Scientist: The target is TPS69, from rosids: MLSLQWLDLLKSMLREAEWLRDKSVPTMDDYMKNGYVSFALGPIVLPTLYLVGPKLSGKVVQDPEIRHLYELMSTFGRLLNDIRSFKRESEEGKLNAVSLCIIHGGGIITEEETIKEMMSFIATKRRELLKLVLQEKGSLIPRECKDLFWKMTRVLHLFYMKDDGFTSHEMINAVNAVIEEPIVLNEL

The starting design is a 93-residue minibinder: DKRREKFEKNFEKLAEFSKKHMDLMRRVLYKFIEEMKKEKGIDEEEVKKIFKYIDRRFKRIDIMWKVAEKLALAEPRNGDDKFSDFELLELLR

How does it sit?

Colleague: The structures and binding effects are all computed rather than measured, so they could be mistaken. Binder helix 1 runs from target L51 past W6 and L10 to R21. Helix 2 returns across target M13, the S38 to I44 stretch, and a hydrophobic patch around M152 and V175. Helix 3 rests near target L130. This is our first template, the best design so far, on which replacements are made.

Scientist: Is R57H/I61T/F83L a stronger or weaker binder than the template?

Colleague: Much weaker, by prediction. In helix 2, R57 hydrogen-bonds to the target's S38 backbone and I61 lies against target W6, A40 and I44, while loop residue F83 grazes target R154. The variant has no reliable placement, so blaming the shorter histidine or more polar threonine is only an inference.

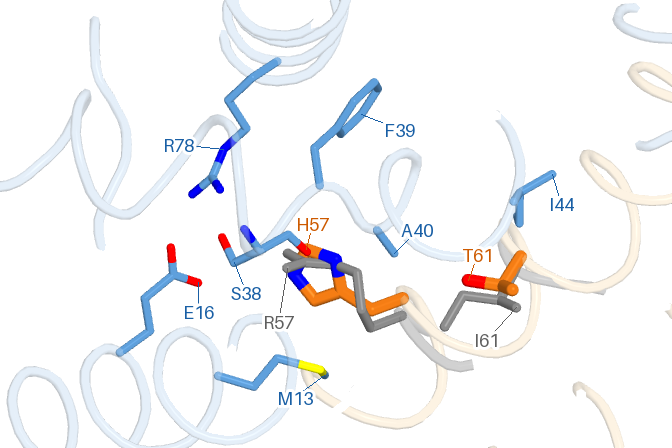
R57H/I61T near target M13, S38, A40 and I44, with old side chains gray, new ones orange and target residues blue. Here and below, any dashes link polar atoms that lie close in one sampled model; the text follows the consensus of the predictions, so the two can differ.

Scientist: Would V67F/L92F tighten or loosen the grip?

Colleague: Loosen it, the prediction says. On helix 2, F67 meets target M152, V155, M171 and V175 as valine did, but the binder shifts, perhaps to accommodate the ring. Binder position 92, in helix 3, makes no lasting contact either way.

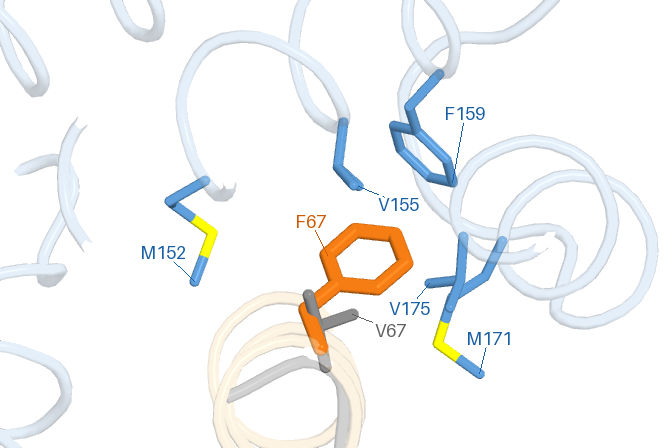
V67F among target M152, V155, M171 and V175.

Scientist: Would swapping the template for A72S/D81G/F83Y improve our hit?

Colleague: No, a predicted setback. Helix 2 position 72 still only brushes target T48, V52 and L148. In the binder's loop, position 81 stays unengaged and Y83 loses the faint touch on target R154. The binder moves, though these small contact changes hardly explain why.

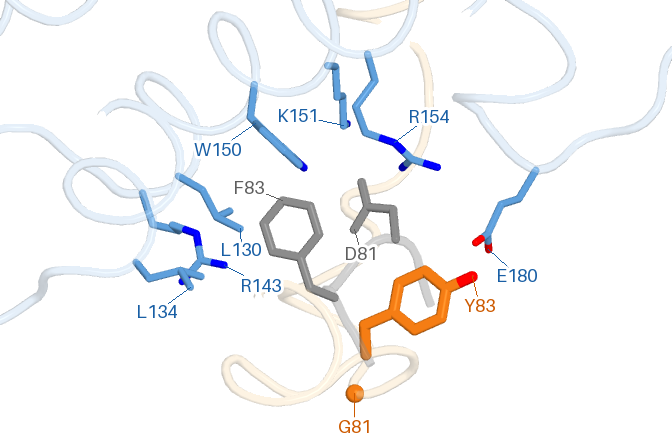
F83Y/D81G with target W150, K151 and R154.

Scientist: Which describes E46V/R57I/R60F/L91F, stronger or weaker?

Colleague: Far weaker, as modelled, and differently docked. In helix 2, V46 forfeits the salt bridge to target K23, I57 loses the hydrogen bond to target S38, and F60 moves from target F39 to W6. Helix 3's F91 leaves target R126, L130 and W150. Removing polar anchors may let the helices settle elsewhere.

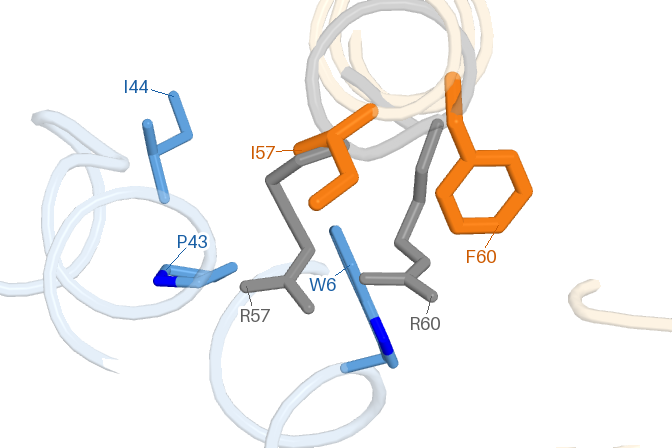
R57I/R60F by target W6, P43 and I44, with the old binder laid onto the new pose.

Scientist: What does L14F/R60D do to the grip?

Colleague: It is predicted to loosen greatly. Helix 1's L14 sits against target P47 and L51, and R60 against target F39. No dependable arrangement emerges for the variant. Phenylalanine might crowd its site, and aspartate lacks arginine's long aliphatic stem, but neither effect is isolated.

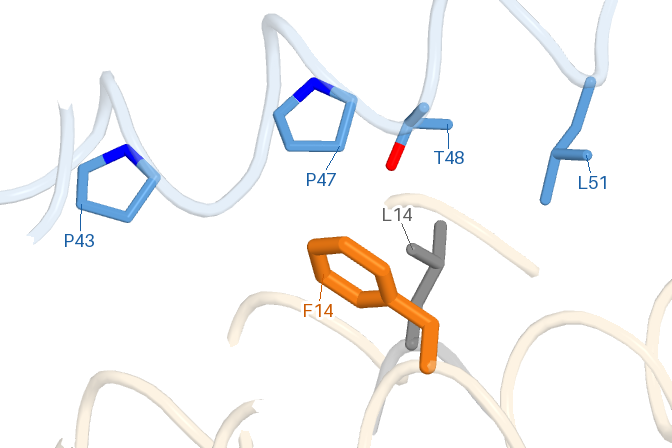
L14F by target P47 and L51, with the variant laid onto the earlier design's pose.

Scientist: Would S18M/I61L be an improvement?

Colleague: No, a large computed setback. Helix 1's M18 keeps target W6 and adds P43, while L61 retains isoleucine's partners. Yet the binder shifts, and its H21 loses target L2 and the S3 backbone bond. Extra bulk or altered branching around target W6 may disturb the fit.

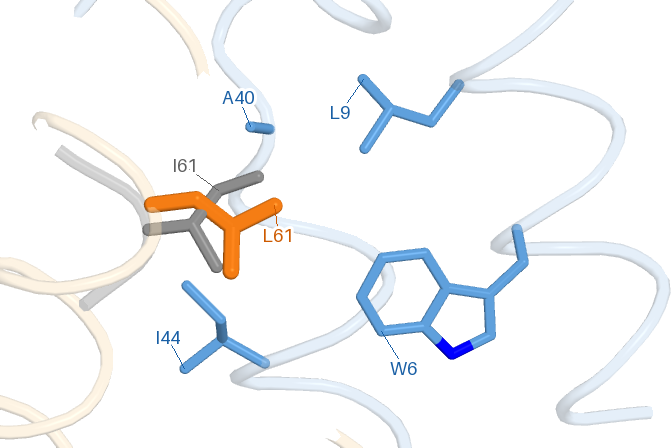
I61L beside target W6, L9, A40 and I44.

Scientist: Is K49R/I54M/I61L stronger or weaker?

Colleague: Weaker in the prediction. Along helix 2, R49 trades contact with target E92 for a backbone hydrogen bond with K94, and M54 spreads from target M13 onto E16 and A17. L61 keeps its partners, but helix 1 again slips off target L2. Both rounds with I61L lose, which suggests a shape problem without proving it.

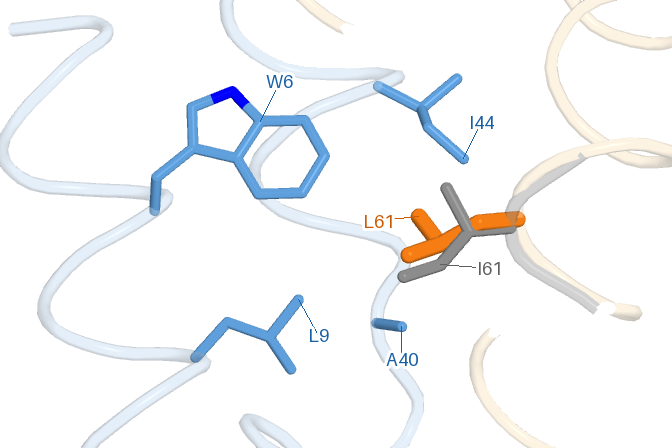
I61L with target W6, A40 and I44.

Scientist: Would N10I/I42Q/Y53K/R60L tighten the hold or loosen it?

Colleague: Loosen it, as computed. Helix 1's I10 keeps target L51 and L60 keeps target F39, but loop residue Q42 leaves target R21. In helix 2, K53 gives up tyrosine's packing on target M13 and hydrogen bond to E16. Lysine may also sit poorly beside the target's positive K94.

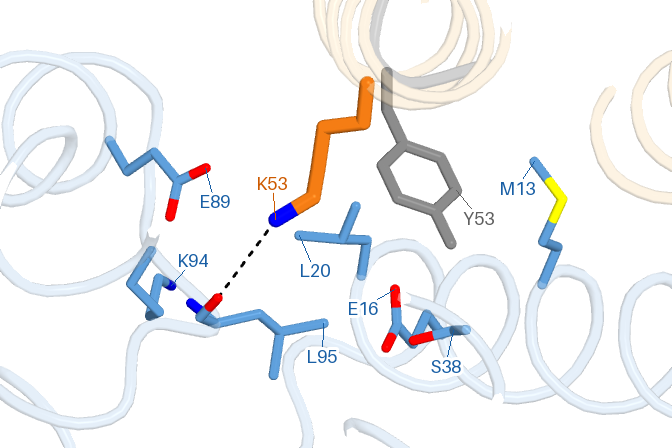
Y53K near target M13, E16, E89 and K94.

Scientist: Would moving to E46Q/V67I/L71Y/L91M improve the hit?

Colleague: No, a major setback is predicted. Neutral Q46 loses the salt bridge to target K23, and M91 merely skims target R127. I67 slides to target F159 while keeping V175, and helix 2's Y71 abandons target K151, M152 and V155. Larger side chains may dislodge the helix from this patch.

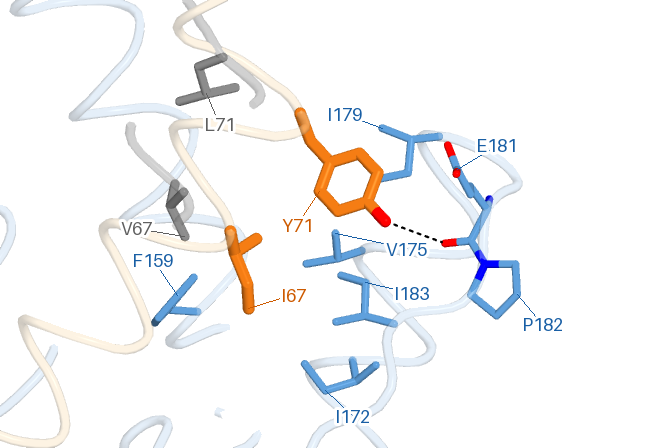
L71Y/V67I by target F159, V175 and I179, with the old binder laid onto the new pose.

Scientist: Does R60M/F86L make a stronger or weaker binder?

Colleague: A stronger one by prediction, so it becomes the template. M60 lies on target F39 as arginine did, plausibly offering a flexible chain without a charge to bury. Helix 3 position 86 has no persistent contact before or after. Binder I63 gains target S168 and binder M64 gains target M171, although helix 1 loses contacts at target L2 and S3. Neither replacement can take sole credit.

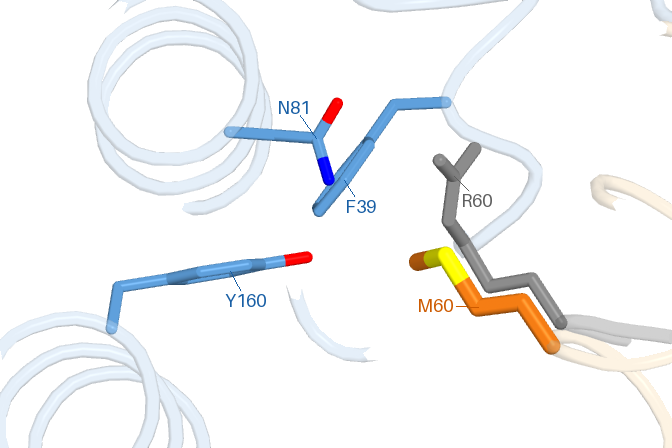
R60M with target F39, N81 and Y160.

Scientist: Would L14K/I42V tighten or loosen this template's grip?

Colleague: The modelled grip loosens sharply. V42 rests more fully on target R21, but K14 leaves target P47 and L51 for Y50, and binder F7 and N10 also lose target L51. A charge probably suits that nonpolar surface badly.

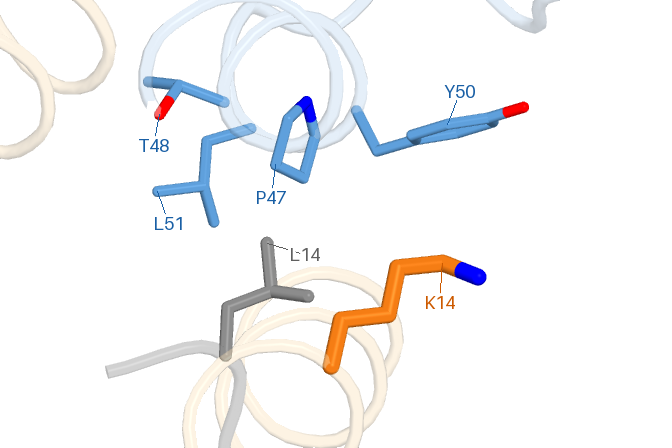
L14K near target P47, Y50 and L51.

Scientist: Would L71M/A72I improve on the template?

Colleague: No, it is expected to bind far worse. M71 exchanges target M152 for R154 and M171, while the bulkier I72 presses on target L148. The binder shifts, and its R57 loses the bond to target S38. Repacking this end of helix 2 may unseat its middle.

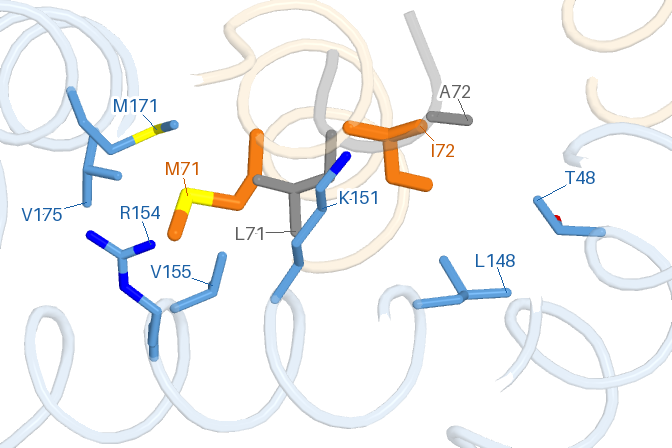
L71M/A72I among target L148, K151, R154, V155 and M171.

Scientist: Stronger or weaker with F7D/M22A/I54M/R57K?

Colleague: Weaker, as predicted. In helix 1, D7 loses target L51, and A22 offers target W6 a smaller surface. M54 stays on target M13. K57 preserves the bond to target S38 but no longer covers F39 and A40. Reduced hydrophobic burial is a plausible shared cause.

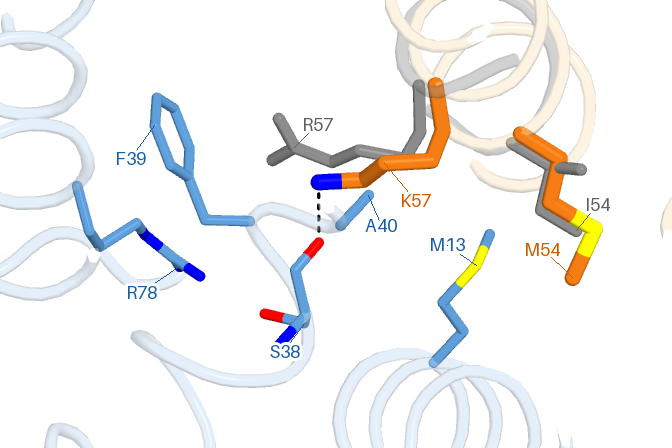
R57K/I54M beside target M13, S38, F39 and A40.

Scientist: Does F32A/I54V/I63L/K82Y tighten or loosen things?

Colleague: Likely neither; predicted binding is about the same, and the template stays. Helix 1's A32 nearly loses target L14, V54 retains target M13, and helix 2's L63 keeps target M171 but drops S168. The previously unengaged loop position 82 now meets target L134 and hydrogen-bonds to D147. Gains and losses may cancel.

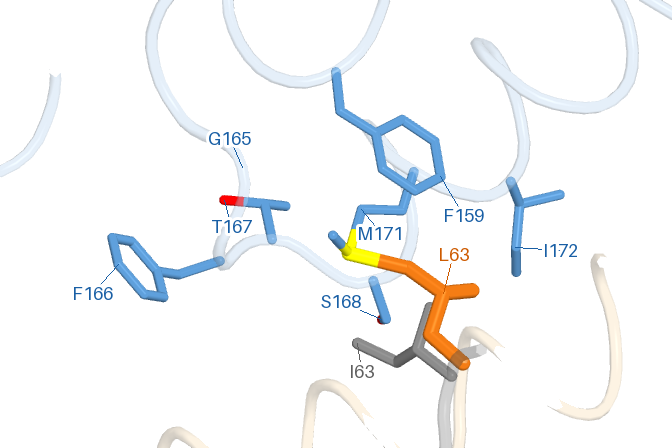
I63L near target F166, S168 and M171.

Scientist: Would switching to Y53F/A74G improve our hit?

Colleague: No, a severe predicted setback. F53 keeps tyrosine's packing but lacks the hydroxyl that bonds to target E16. G74, at the end of helix 2, keeps its backbone bond to target K151 but loses I179. Either the missing polar partner or glycine's tendency to fray helices could matter.

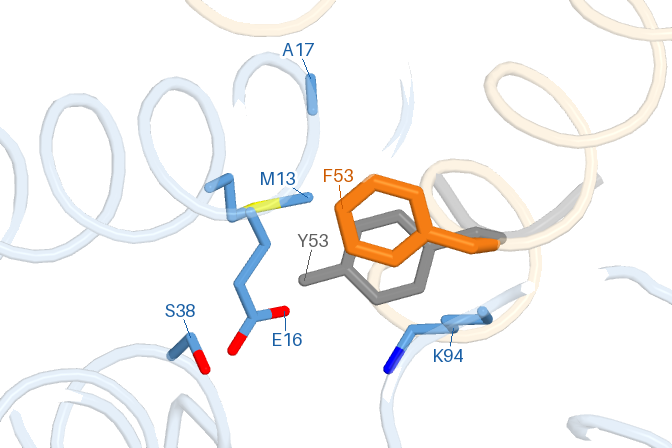
Y53F with target M13, E16 and K94.

Scientist: Is H21Q/Y53D/A74S/L88F stronger or weaker?

Colleague: Stronger as computed, and all four join the template. Q21 hydrogen-bonds to the backbone of target M1 and S3, and helix 1 regains target L2. D53 gives up target M13 and E16 for a salt bridge with K94, despite nearby E89. S74 hydrogen-bonds to target K151, while helix 3's F88 leaves target L134. In the shifted pose, binder R57 pairs with target E16. These new polar partnerships may compensate for losing tyrosine.

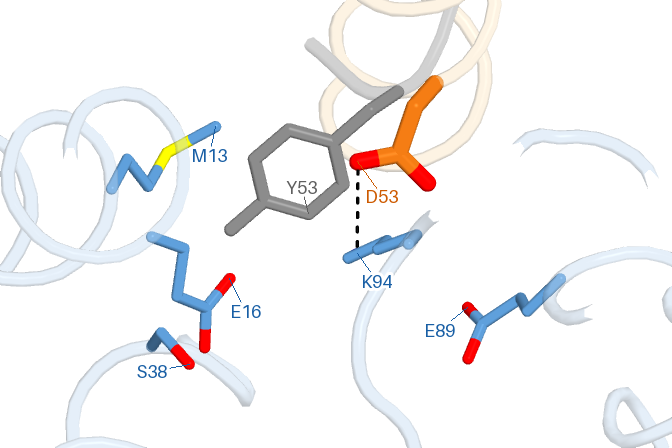
Y53D near target E16, E89 and K94.

Scientist: Would F7L/I50L/M64Y tighten or loosen the grip?

Colleague: Tighten it, by prediction, so these are carried forward too. L7 keeps target L51. In helix 2, L50 adds target A17 to L20, and Y64 leaves target M171 to span A40, L41 and I44. The binder shifts, bringing its F11 onto target T48. Broader nonpolar packing may explain the gain, though the replacements are not separated.

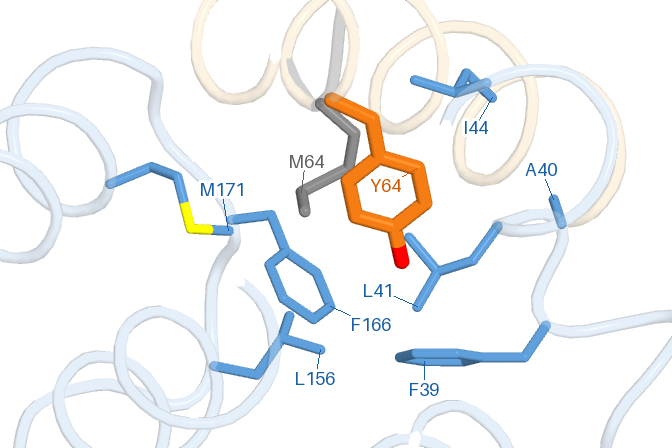
M64Y among target A40, L41, I44 and M171.

Scientist: Which design is best overall?

Colleague: That one, which carries F7L/H21Q/I50L/Y53D/R60M/M64Y/A74S/F86L/L88F and is predicted to bind far better than the start: DKRREKLEKNFEKLAEFSKKQMDLMRRVLYKFIEEMKKEKGIDEEEVKKLFKDIDRRFKMIDIYWKVAEKLALSEPRNGDDKFSDLEFLELLR

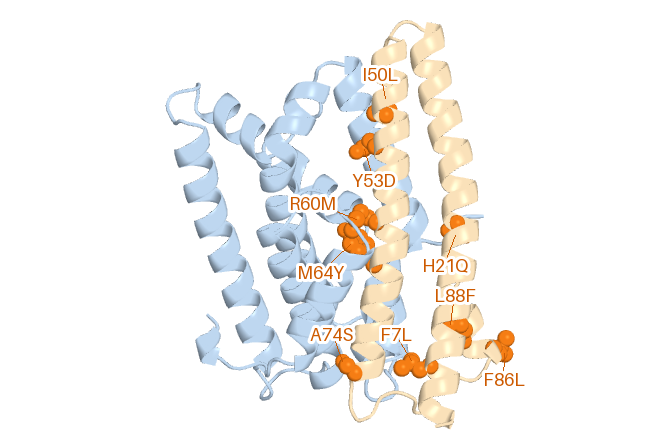
The final complex, with the target pale blue, the binder pale orange and side chains that differ from the start as orange spheres.

Scientist: What does this target want from a binder?

Colleague: The predictions favor two long helices with closely fitted hydrophobic faces and well-placed polar anchors. Every round combines replacements, so individual preferences remain inferences.

On helix 1, they favor nonpolar side chains at 7, 11 and 14 near target L51, and at 22, 25 and 29 along target W6, L10 and M13. Position 21 suits a hydrogen-bonding residue such as glutamine, facing the exposed backbone at the start of the target chain.

On helix 2, they favor leucine at 50, aspartate at 53 facing target K94, and arginine at 57 reaching the target's S38 backbone. Methionine suits 60, which ends up against target F166. Isoleucine at 61 and tyrosine at 64 cover target A40 and I44, while valine at 67 and leucine at 71 fit around target M152.

The predictions argue against charges at binder positions 7 and 14, shortening 57, removing the acid at 46, or leaving 53 without a polar partner. They also disfavor glycine at 74 and extra bulk at 18, 67, 71 or 72, where any contact gained locally can come with losses farther along the interface.